A histidine on one helix, flanked by alanines and not far from a glutamate and an arginine, marks the site on this target, a DUF3253 domain-containing protein from an Anaerolineales bacterium. The binder is an antibody Fv, numbered sequentially along its heavy and light chains. Every structure and every change in binding described here comes from a computer model's assessment of predicted interfaces, not from measurement.

The target sequence: MNEKPSRLHKQQKVKKKKKRLDEPVVIERIMALCHAVGPTKSITPQQVAAALDEEDWHSYLRPVRVAAAKLARDGRIEILRKGKPVDPDDFKGVIRLRLSSRDEEE

The starting antibody: VH: QVQLVQSGAEVKKPGASVKVSCKASGYTSTSYLISWVRQAPGQGIEWMGWIEPRAGITNYAQKVQGRVTMTTDRSTSTAYMDLRSLRSDDTAVYYCARTRIDYNPSSGSYNAMDVWGQGTTVTVSS VL: DVVMTQSPLSLPVTLGQPASISCRSSQSPPGKRWYNYFNWFQQRPGQSPRRLIYKVSNRASGVPDRFSGSGSGTDFTLKISRVEAEDVGFYYCMQGVDGPYTFGGGTKVEIK

Modelled complex:
Amino acid sequence: MNEKPSRLHKQQKVKKKKKRLDEPVVIERIMALCHAVGPTKSITPQQVAAALDEEDWHSYLRPVRVAAAKLARDGRIEILRKGKPVDPDDFKGVIRLRLSSRDEEE
Amino acid sequence: QVQLVQSGAEVKKPGASVKVSCKASGYTSTSYLISWVRQAPGQGIEWMGWIEPRAGITNYAQKVQGRVTMTTDRSTSTAYMDLRSLRSDDTAVYYCARTRIDYNPSSGSYNAMDVWGQGTTVTVSS
Amino acid sequence: DVVMTQSPLSLPVTLGQPASISCRSSQSPPGKRWYNYFNWFQQRPGQSPRRLIYKVSNRASGVPDRFSGSGSGTDFTLKISRVEAEDVGFYYCMQGVDGPYTFGGGTKVEIK
Repeated sequence: MNEKPSRLHKQQKVKKKKKRLDEPVVIERIMALCHAVGPTKSITPQQVAAALDEEDWHSYLRPVRVAAAKLARDGRIEILRKGKPVDPDDFKGVIRLRLSSRDEEE
Repeated sequence: QVQLVQSGAEVKKPGASVKVSCKASGYTSTSYLISWVRQAPGQGIEWMGWIEPRAGITNYAQKVQGRVTMTTDRSTSTAYMDLRSLRSDDTAVYYCARTRIDYNPSSGSYNAMDVWGQGTTVTVSS
Repeated sequence: DVVMTQSPLSLPVTLGQPASISCRSSQSPPGKRWYNYFNWFQQRPGQSPRRLIYKVSNRASGVPDRFSGSGSGTDFTLKISRVEAEDVGFYYCMQGVDGPYTFGGGTKVEIK
């Protein structure tokens, strides 16, 4: 008599649904952290990514940079390189994010 | 149920350091800070700073800048406040409290210091 | 830093009578969102503070309806419509838009 689990039971193992981060969620996190540290301080994309998912934060770095570029084009934040604002459509390397003076007044 | 449980009372001499712990349970830490405040005997409440526990971002009150370090241990869901170079005027009850920092003005979910620890008495005397 | 000034510092009240506590900020609010960060706390003797009012006028869970908050601009008020013995203690306003968070100096409510 065979007491082993059926192959059909093993094949129906439910794969966990992969969570998706919508751009609005990433935007919310950038804005919340920029506001929390205030307009004279800045945060990094790595810090935003870690706040979104501390175990798999590396996979969120690109979504954070894309959302940051959108926010900077809209004048809500500044993207900084070596302490200076840069063009949100043409930037590379290590950056920081800071609340813009326009959004501070809101 | 959300709880913040702090470490026990401490007696210290001037010049020493103290490290107070605050263990969090019953909630997901997304969008929450841990704030630290203190209350000297017979006095009001003074904010010391906060830490965002997932990214390690800190903000310290100017009065304690340079003497305080706030950290977290994610494996134990515990926040720490380490105050160095103690003086007699650091004698106080130290509290941790959680603070929600959502950027969604249309929601009704802002909850500044909505849950508090029980307090930790720190006495600094020669 | 935003300075929060409470008055009075001491408030003796007859049991069953109303009480009113004022809190004024040293700066105008930096936009509509700052009201989301204005709170009142109660600290009964020997206890941790607890939140009474959030977002200027909303009672926290479990807070009796004799407590109400109001205000706009730089001026805010906490009212207790009929003071009960359990209302003895300290009351603090707080603002926390963009840290540092600042508390008022406190108001001691006591039964005279």

Each step is compared with the working design, initially this antibody, whose heavy CDR-H3 lies against the helix bearing target His35.

The first step puts leucine in place of heavy Asp102 and isoleucine in place of heavy Tyr103. The aspartate sits near the like charge of target Glu28. The tyrosine packs against target Glu28, Met31, Ala32 and His35, and hydrogen-bonds to Arg76 and, through its backbone, Glu28. The pair is predicted to be very harmful. No reliable pose emerges, so neither edit can be singled out.

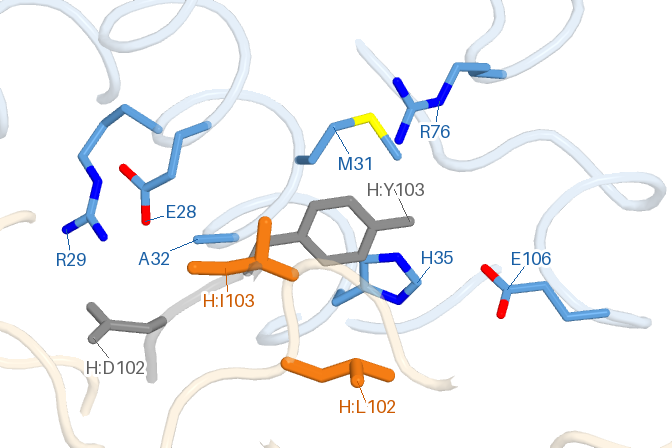
Heavy Asp102 to leucine and Tyr103 to isoleucine near target Glu28, His35 and Arg76, with old side chains gray, new ones orange and target residues blue. In every panel, a dashed line is a polar contact in that particular model; the discussion ignores those that don't recur across predictions.

Next comes aspartate in place of heavy Tyr103, the ring spanning that helix. This design is predicted to bind far more weakly. The aspartate touches target Met31 and forms a salt bridge with Arg76, but the pose shifts and the other helix contacts disappear. A charge pair apparently cannot replace the ring's broad coverage.

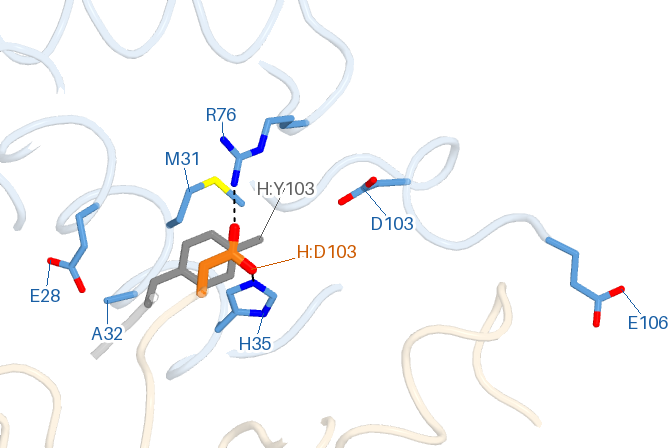
Aspartate in place of heavy Tyr103, with target Glu28, Met31 and Arg76.

Step three tries phenylalanine in place of heavy Tyr103, removing its hydroxyl, and serine in place of light Arg33, which packs against and hydrogen-bonds to target His35. Together they are expected to reduce affinity. Phenylalanine keeps most of the packing but loses the bond to target Arg76, and serine makes no lasting contact. Either loss could matter.

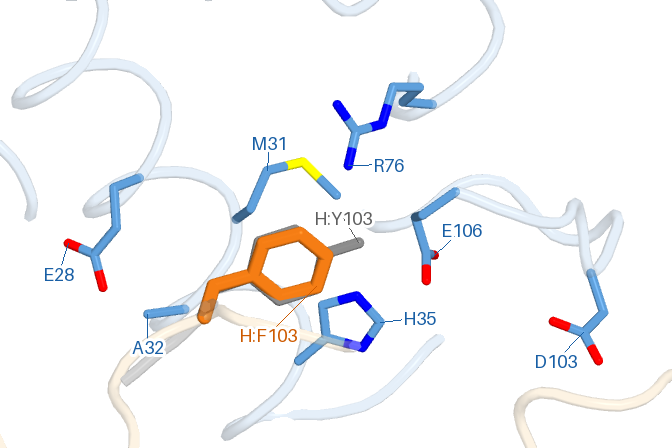
Phenylalanine in place of heavy Tyr103, with target Met31, His35 and Arg76.

In CDR-H2, step four puts valine in place of heavy Arg54, which packs against target Ala51 and Glu54, bonding to the backbone of the first and forming a salt bridge with the second. By the model, the antibody is much less likely to bind. Valine keeps only the Ala51 packing, and the pose shifts, breaking hydrogen bonds to target Glu28, Arg29 and Lys41. The arginine's long polar reach probably helps hold the whole arrangement.

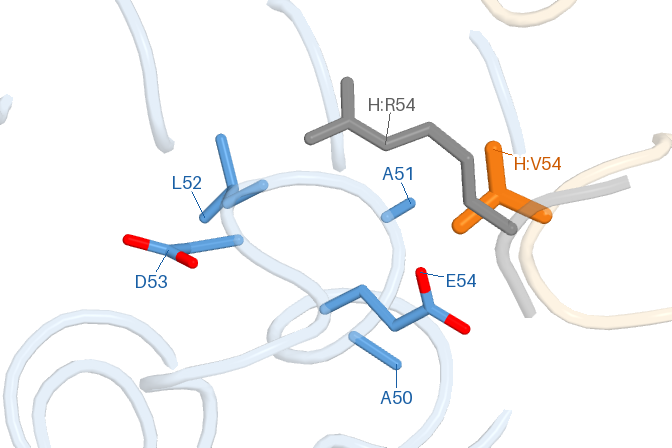
Valine in place of heavy Arg54, with target Ala51 and Glu54.

Step five sets valine in place of heavy Tyr103, with its contacts from target Glu28 to His35 and Arg76. The edit is predicted to be harmful. Valine reaches only target Ala32, and heavy Ile101 loses its backbone bond to target Arg29. A small hydrophobic group seems to cover too little of the helix.

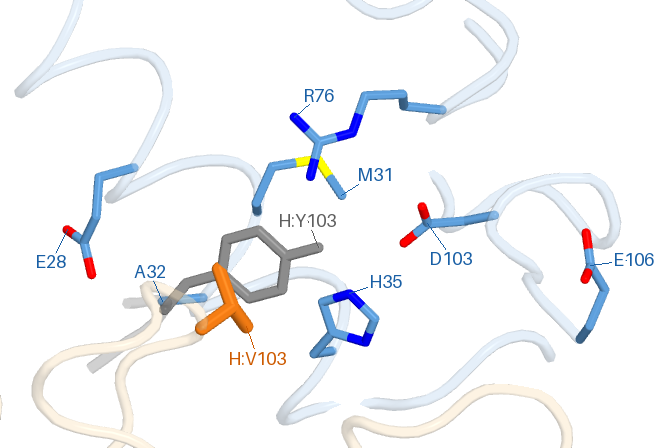
Valine in place of heavy Tyr103, with target Met31, Ala32 and His35.

Glutamate in place of heavy Tyr103, the same helix-spanning residue, makes step six. The model predicts weaker binding. The glutamate packs only against target Glu28, a like charge, and the pose shifts. Like the other replacements, it lacks tyrosine's combination of wide packing and a hydrogen bond to target Arg76, which may be their shared problem.

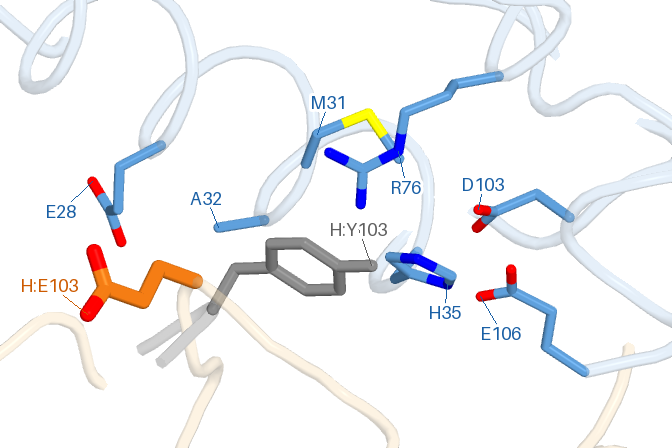
Glutamate in place of heavy Tyr103, with target Glu28 and Arg76.

Step seven pairs valine in place of heavy Ile101 with aspartate in place of light Gly31. The isoleucine rests on target Ala36 and bonds through its backbone to Arg29, while the glycine grazes target Glu105 and Glu106. Affinity is expected to fall. Valine keeps Ala36, but the pose moves and the bonds to target Arg29 and Arg76 go. An added acid beside the target's acidic tail may contribute, though the edits cannot be separated.

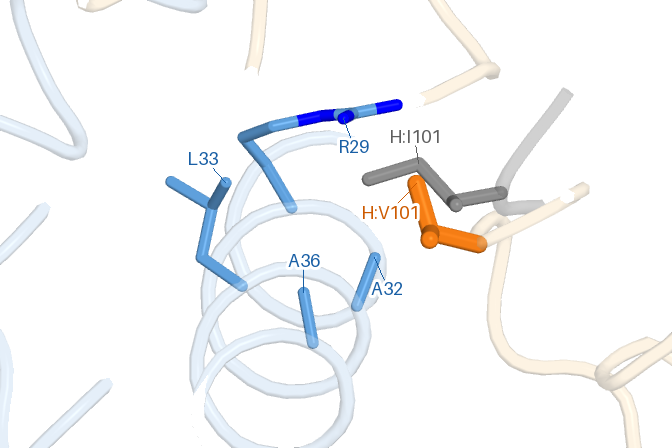
Valine in place of heavy Ile101, with target Arg29 and Ala36.

Step eight brings tyrosine in place of heavy Ala55, which packs against target Gln47, and phenylalanine in place of heavy Ile101, on target Ala36. The result is far less likely to bind, by the model. The complex has no dependable pose. Crowding by one or both rings is plausible, but there are no contacts to confirm it.

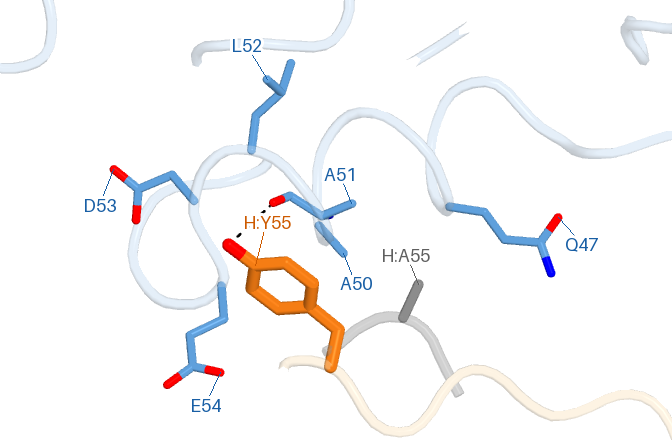
Tyrosine in place of heavy Ala55, with target Gln47, Ala50 and Ala51.

In CDR-L1, step nine puts arginine in place of light Pro30, which only brushes target Glu105. This version is predicted to bind more tightly and becomes the working design. The arginine lightly touches target Pro39, Glu104 and Glu105, and heavy Ser109 gains contact with target His35. No salt bridge appears, so general attraction to the acidic tail, or a loop freed from proline's constraint, may be the reason.

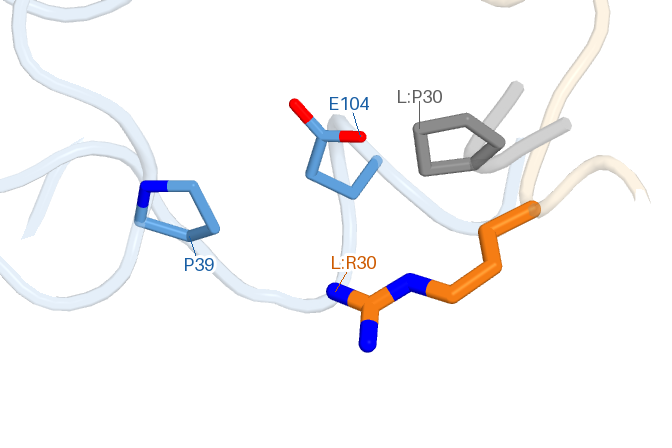
Arginine in place of light Pro30 near target Pro39 and Glu104, with the old binder laid onto the new pose.

Step ten uses leucine in place of heavy Ser31, now just grazing target Arg29, and glutamate in place of light Asp98, near the like charge of target Glu104. The combination is expected to reduce affinity, so the working design stands. Leucine still only grazes Arg29, glutamate brushes target His35 and Leu99, and heavy Ser109 leaves His35. These small changes do not clearly explain the result.

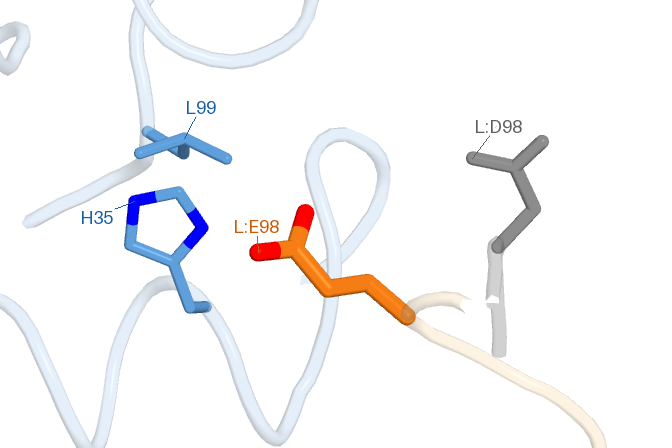
Glutamate in place of light Asp98 near target His35 and Leu99, with the old binder laid onto the new pose.

Step eleven places tryptophan in place of heavy Arg54 and histidine in place of light Gly31. Here the arginine packs against target Ala51 and Glu54 and bonds to the Ala51 backbone, while the glycine shares a backbone hydrogen bond with target Glu104. Predicted binding is much weaker. Tryptophan lies against target Arg29, Leu33 and Ala51, histidine has no stable partner, and the pose shifts, taking heavy Trp50 off target Ala36. The new packing seems a poor trade for the lost hydrogen bonds.

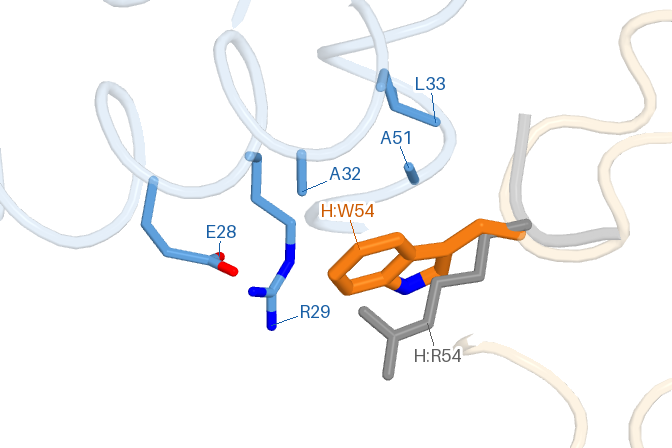
Tryptophan in place of heavy Arg54 near target Arg29, Leu33 and Ala51, with the old binder laid onto the new pose.

Step twelve has glycine in place of heavy Ser31, beside target Arg29, and proline in place of heavy Ile101, which now packs against target Ala32 and Ala36 and still bonds to Arg29. The model rates this pair as very harmful. It finds no convincing pose. Proline restricts the backbone and could distort CDR-H3, although the glycine may share the blame.

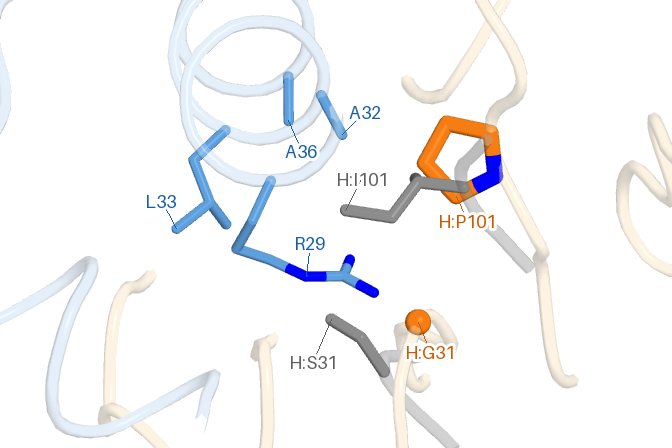
Heavy Ile101 to proline and Ser31 to glycine, with target Arg29, Ala32 and Ala36.

Step thirteen tries tyrosine in place of light Trp34, which has no steady contact with the target. The design is less likely to bind, by the model. Tyrosine packs against and hydrogen-bonds to target His35, but heavy Ser109 loses that histidine and heavy Ile101 its bond to target Arg29. The new contact may come at the cost of unsettling CDR-H3.

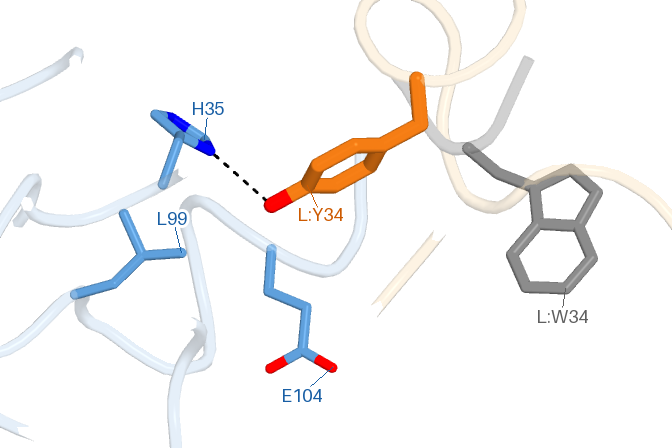
Tyrosine in place of light Trp34, with target His35, Leu99 and Glu104.

Step fourteen combines tryptophan in place of heavy Ser29, which lacks a regular target partner, with tyrosine in place of heavy Asp102, near target Glu28. The pair is predicted to be harmless but no improvement, and is not kept. Tryptophan stays out of contact, and tyrosine skims target Glu28, Arg29 and Ala32. The like charges at this spot seem to cost little.

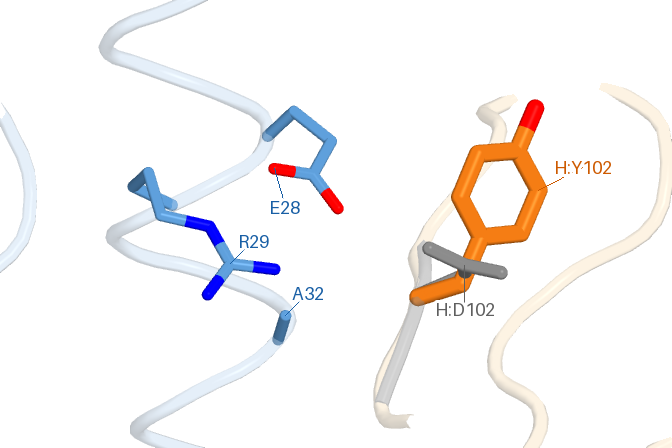
Tyrosine in place of heavy Asp102, with target Glu28, Arg29 and Ala32.

Step fifteen puts serine in place of light Gly31, backbone-bonded to target Glu104, and lysine in place of light Pro100, which has no consistent target contact. The edits are expected to enhance affinity, and both are kept. Serine packs against target Glu105, while lysine makes no steady contact. A better fit to the tail, or added positive charge, could explain the gain, but neither edit is tested alone.

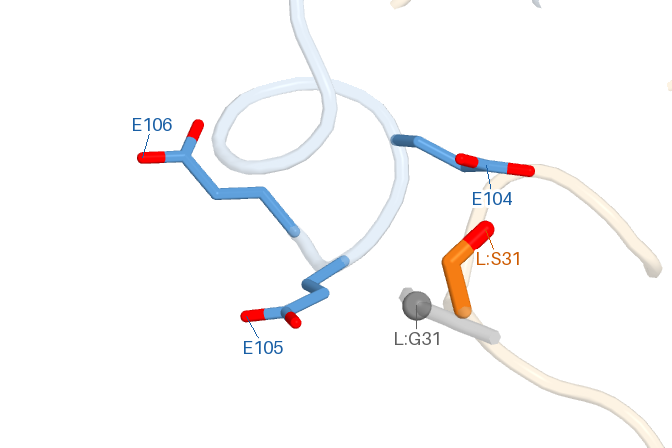
Serine in place of light Gly31, with target Glu104, Glu105 and Glu106.

This is the best design overall, predicted to bind far more tightly than the start, with a confidently modelled interface. It carries light Arg30, Ser31 and Lys100 and an unchanged heavy chain.

Its sequence: VH: QVQLVQSGAEVKKPGASVKVSCKASGYTSTSYLISWVRQAPGQGIEWMGWIEPRAGITNYAQKVQGRVTMTTDRSTSTAYMDLRSLRSDDTAVYYCARTRIDYNPSSGSYNAMDVWGQGTTVTVSS VL: DVVMTQSPLSLPVTLGQPASISCRSSQSPRSKRWYNYFNWFQQRPGQSPRRLIYKVSNRASGVPDRFSGSGSGTDFTLKISRVEAEDVGFYYCMQGVDGKYTFGGGTKVEIK

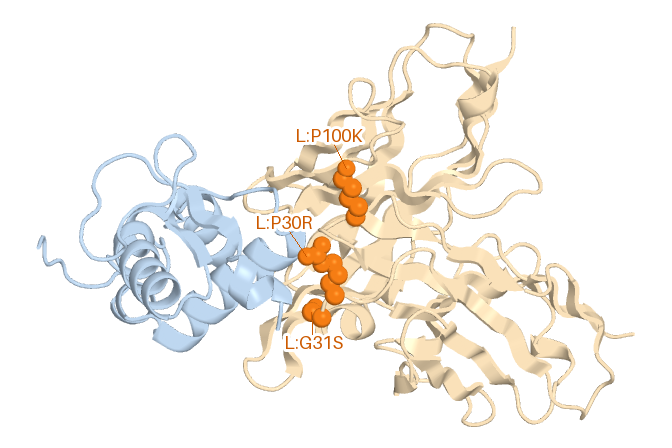
The whole final complex, with the target pale blue, the binder pale orange and side chains that differ from the start as orange spheres.

The predictions favor keeping two heavy-chain anchors. Position 103 wants tyrosine, with a ring across target Glu28, Met31, Ala32 and His35 and a hydroxyl able to reach Arg76. Position 54 wants arginine, long enough to hydrogen-bond to the target backbone at Ala51 and Leu52. Around them, heavy Trp50 and Ile101 cover target Ala36, heavy Ala55 and Ile57 meet Gln47, heavy Arg74 pairs with Glu54, and light Arg33 rests on His35.

The predicted gains come from the light chain. Near the target's acidic tail, arginine is favored at light position 30, and a small polar serine at 31 together with lysine at 100. The predictions discourage small or acidic residues at heavy 103 and hydrophobic ones at heavy 54. On the evidence of paired edits only, they also discourage changing heavy Ile101, enlarging heavy Ala55, or putting aspartate or histidine at light 31.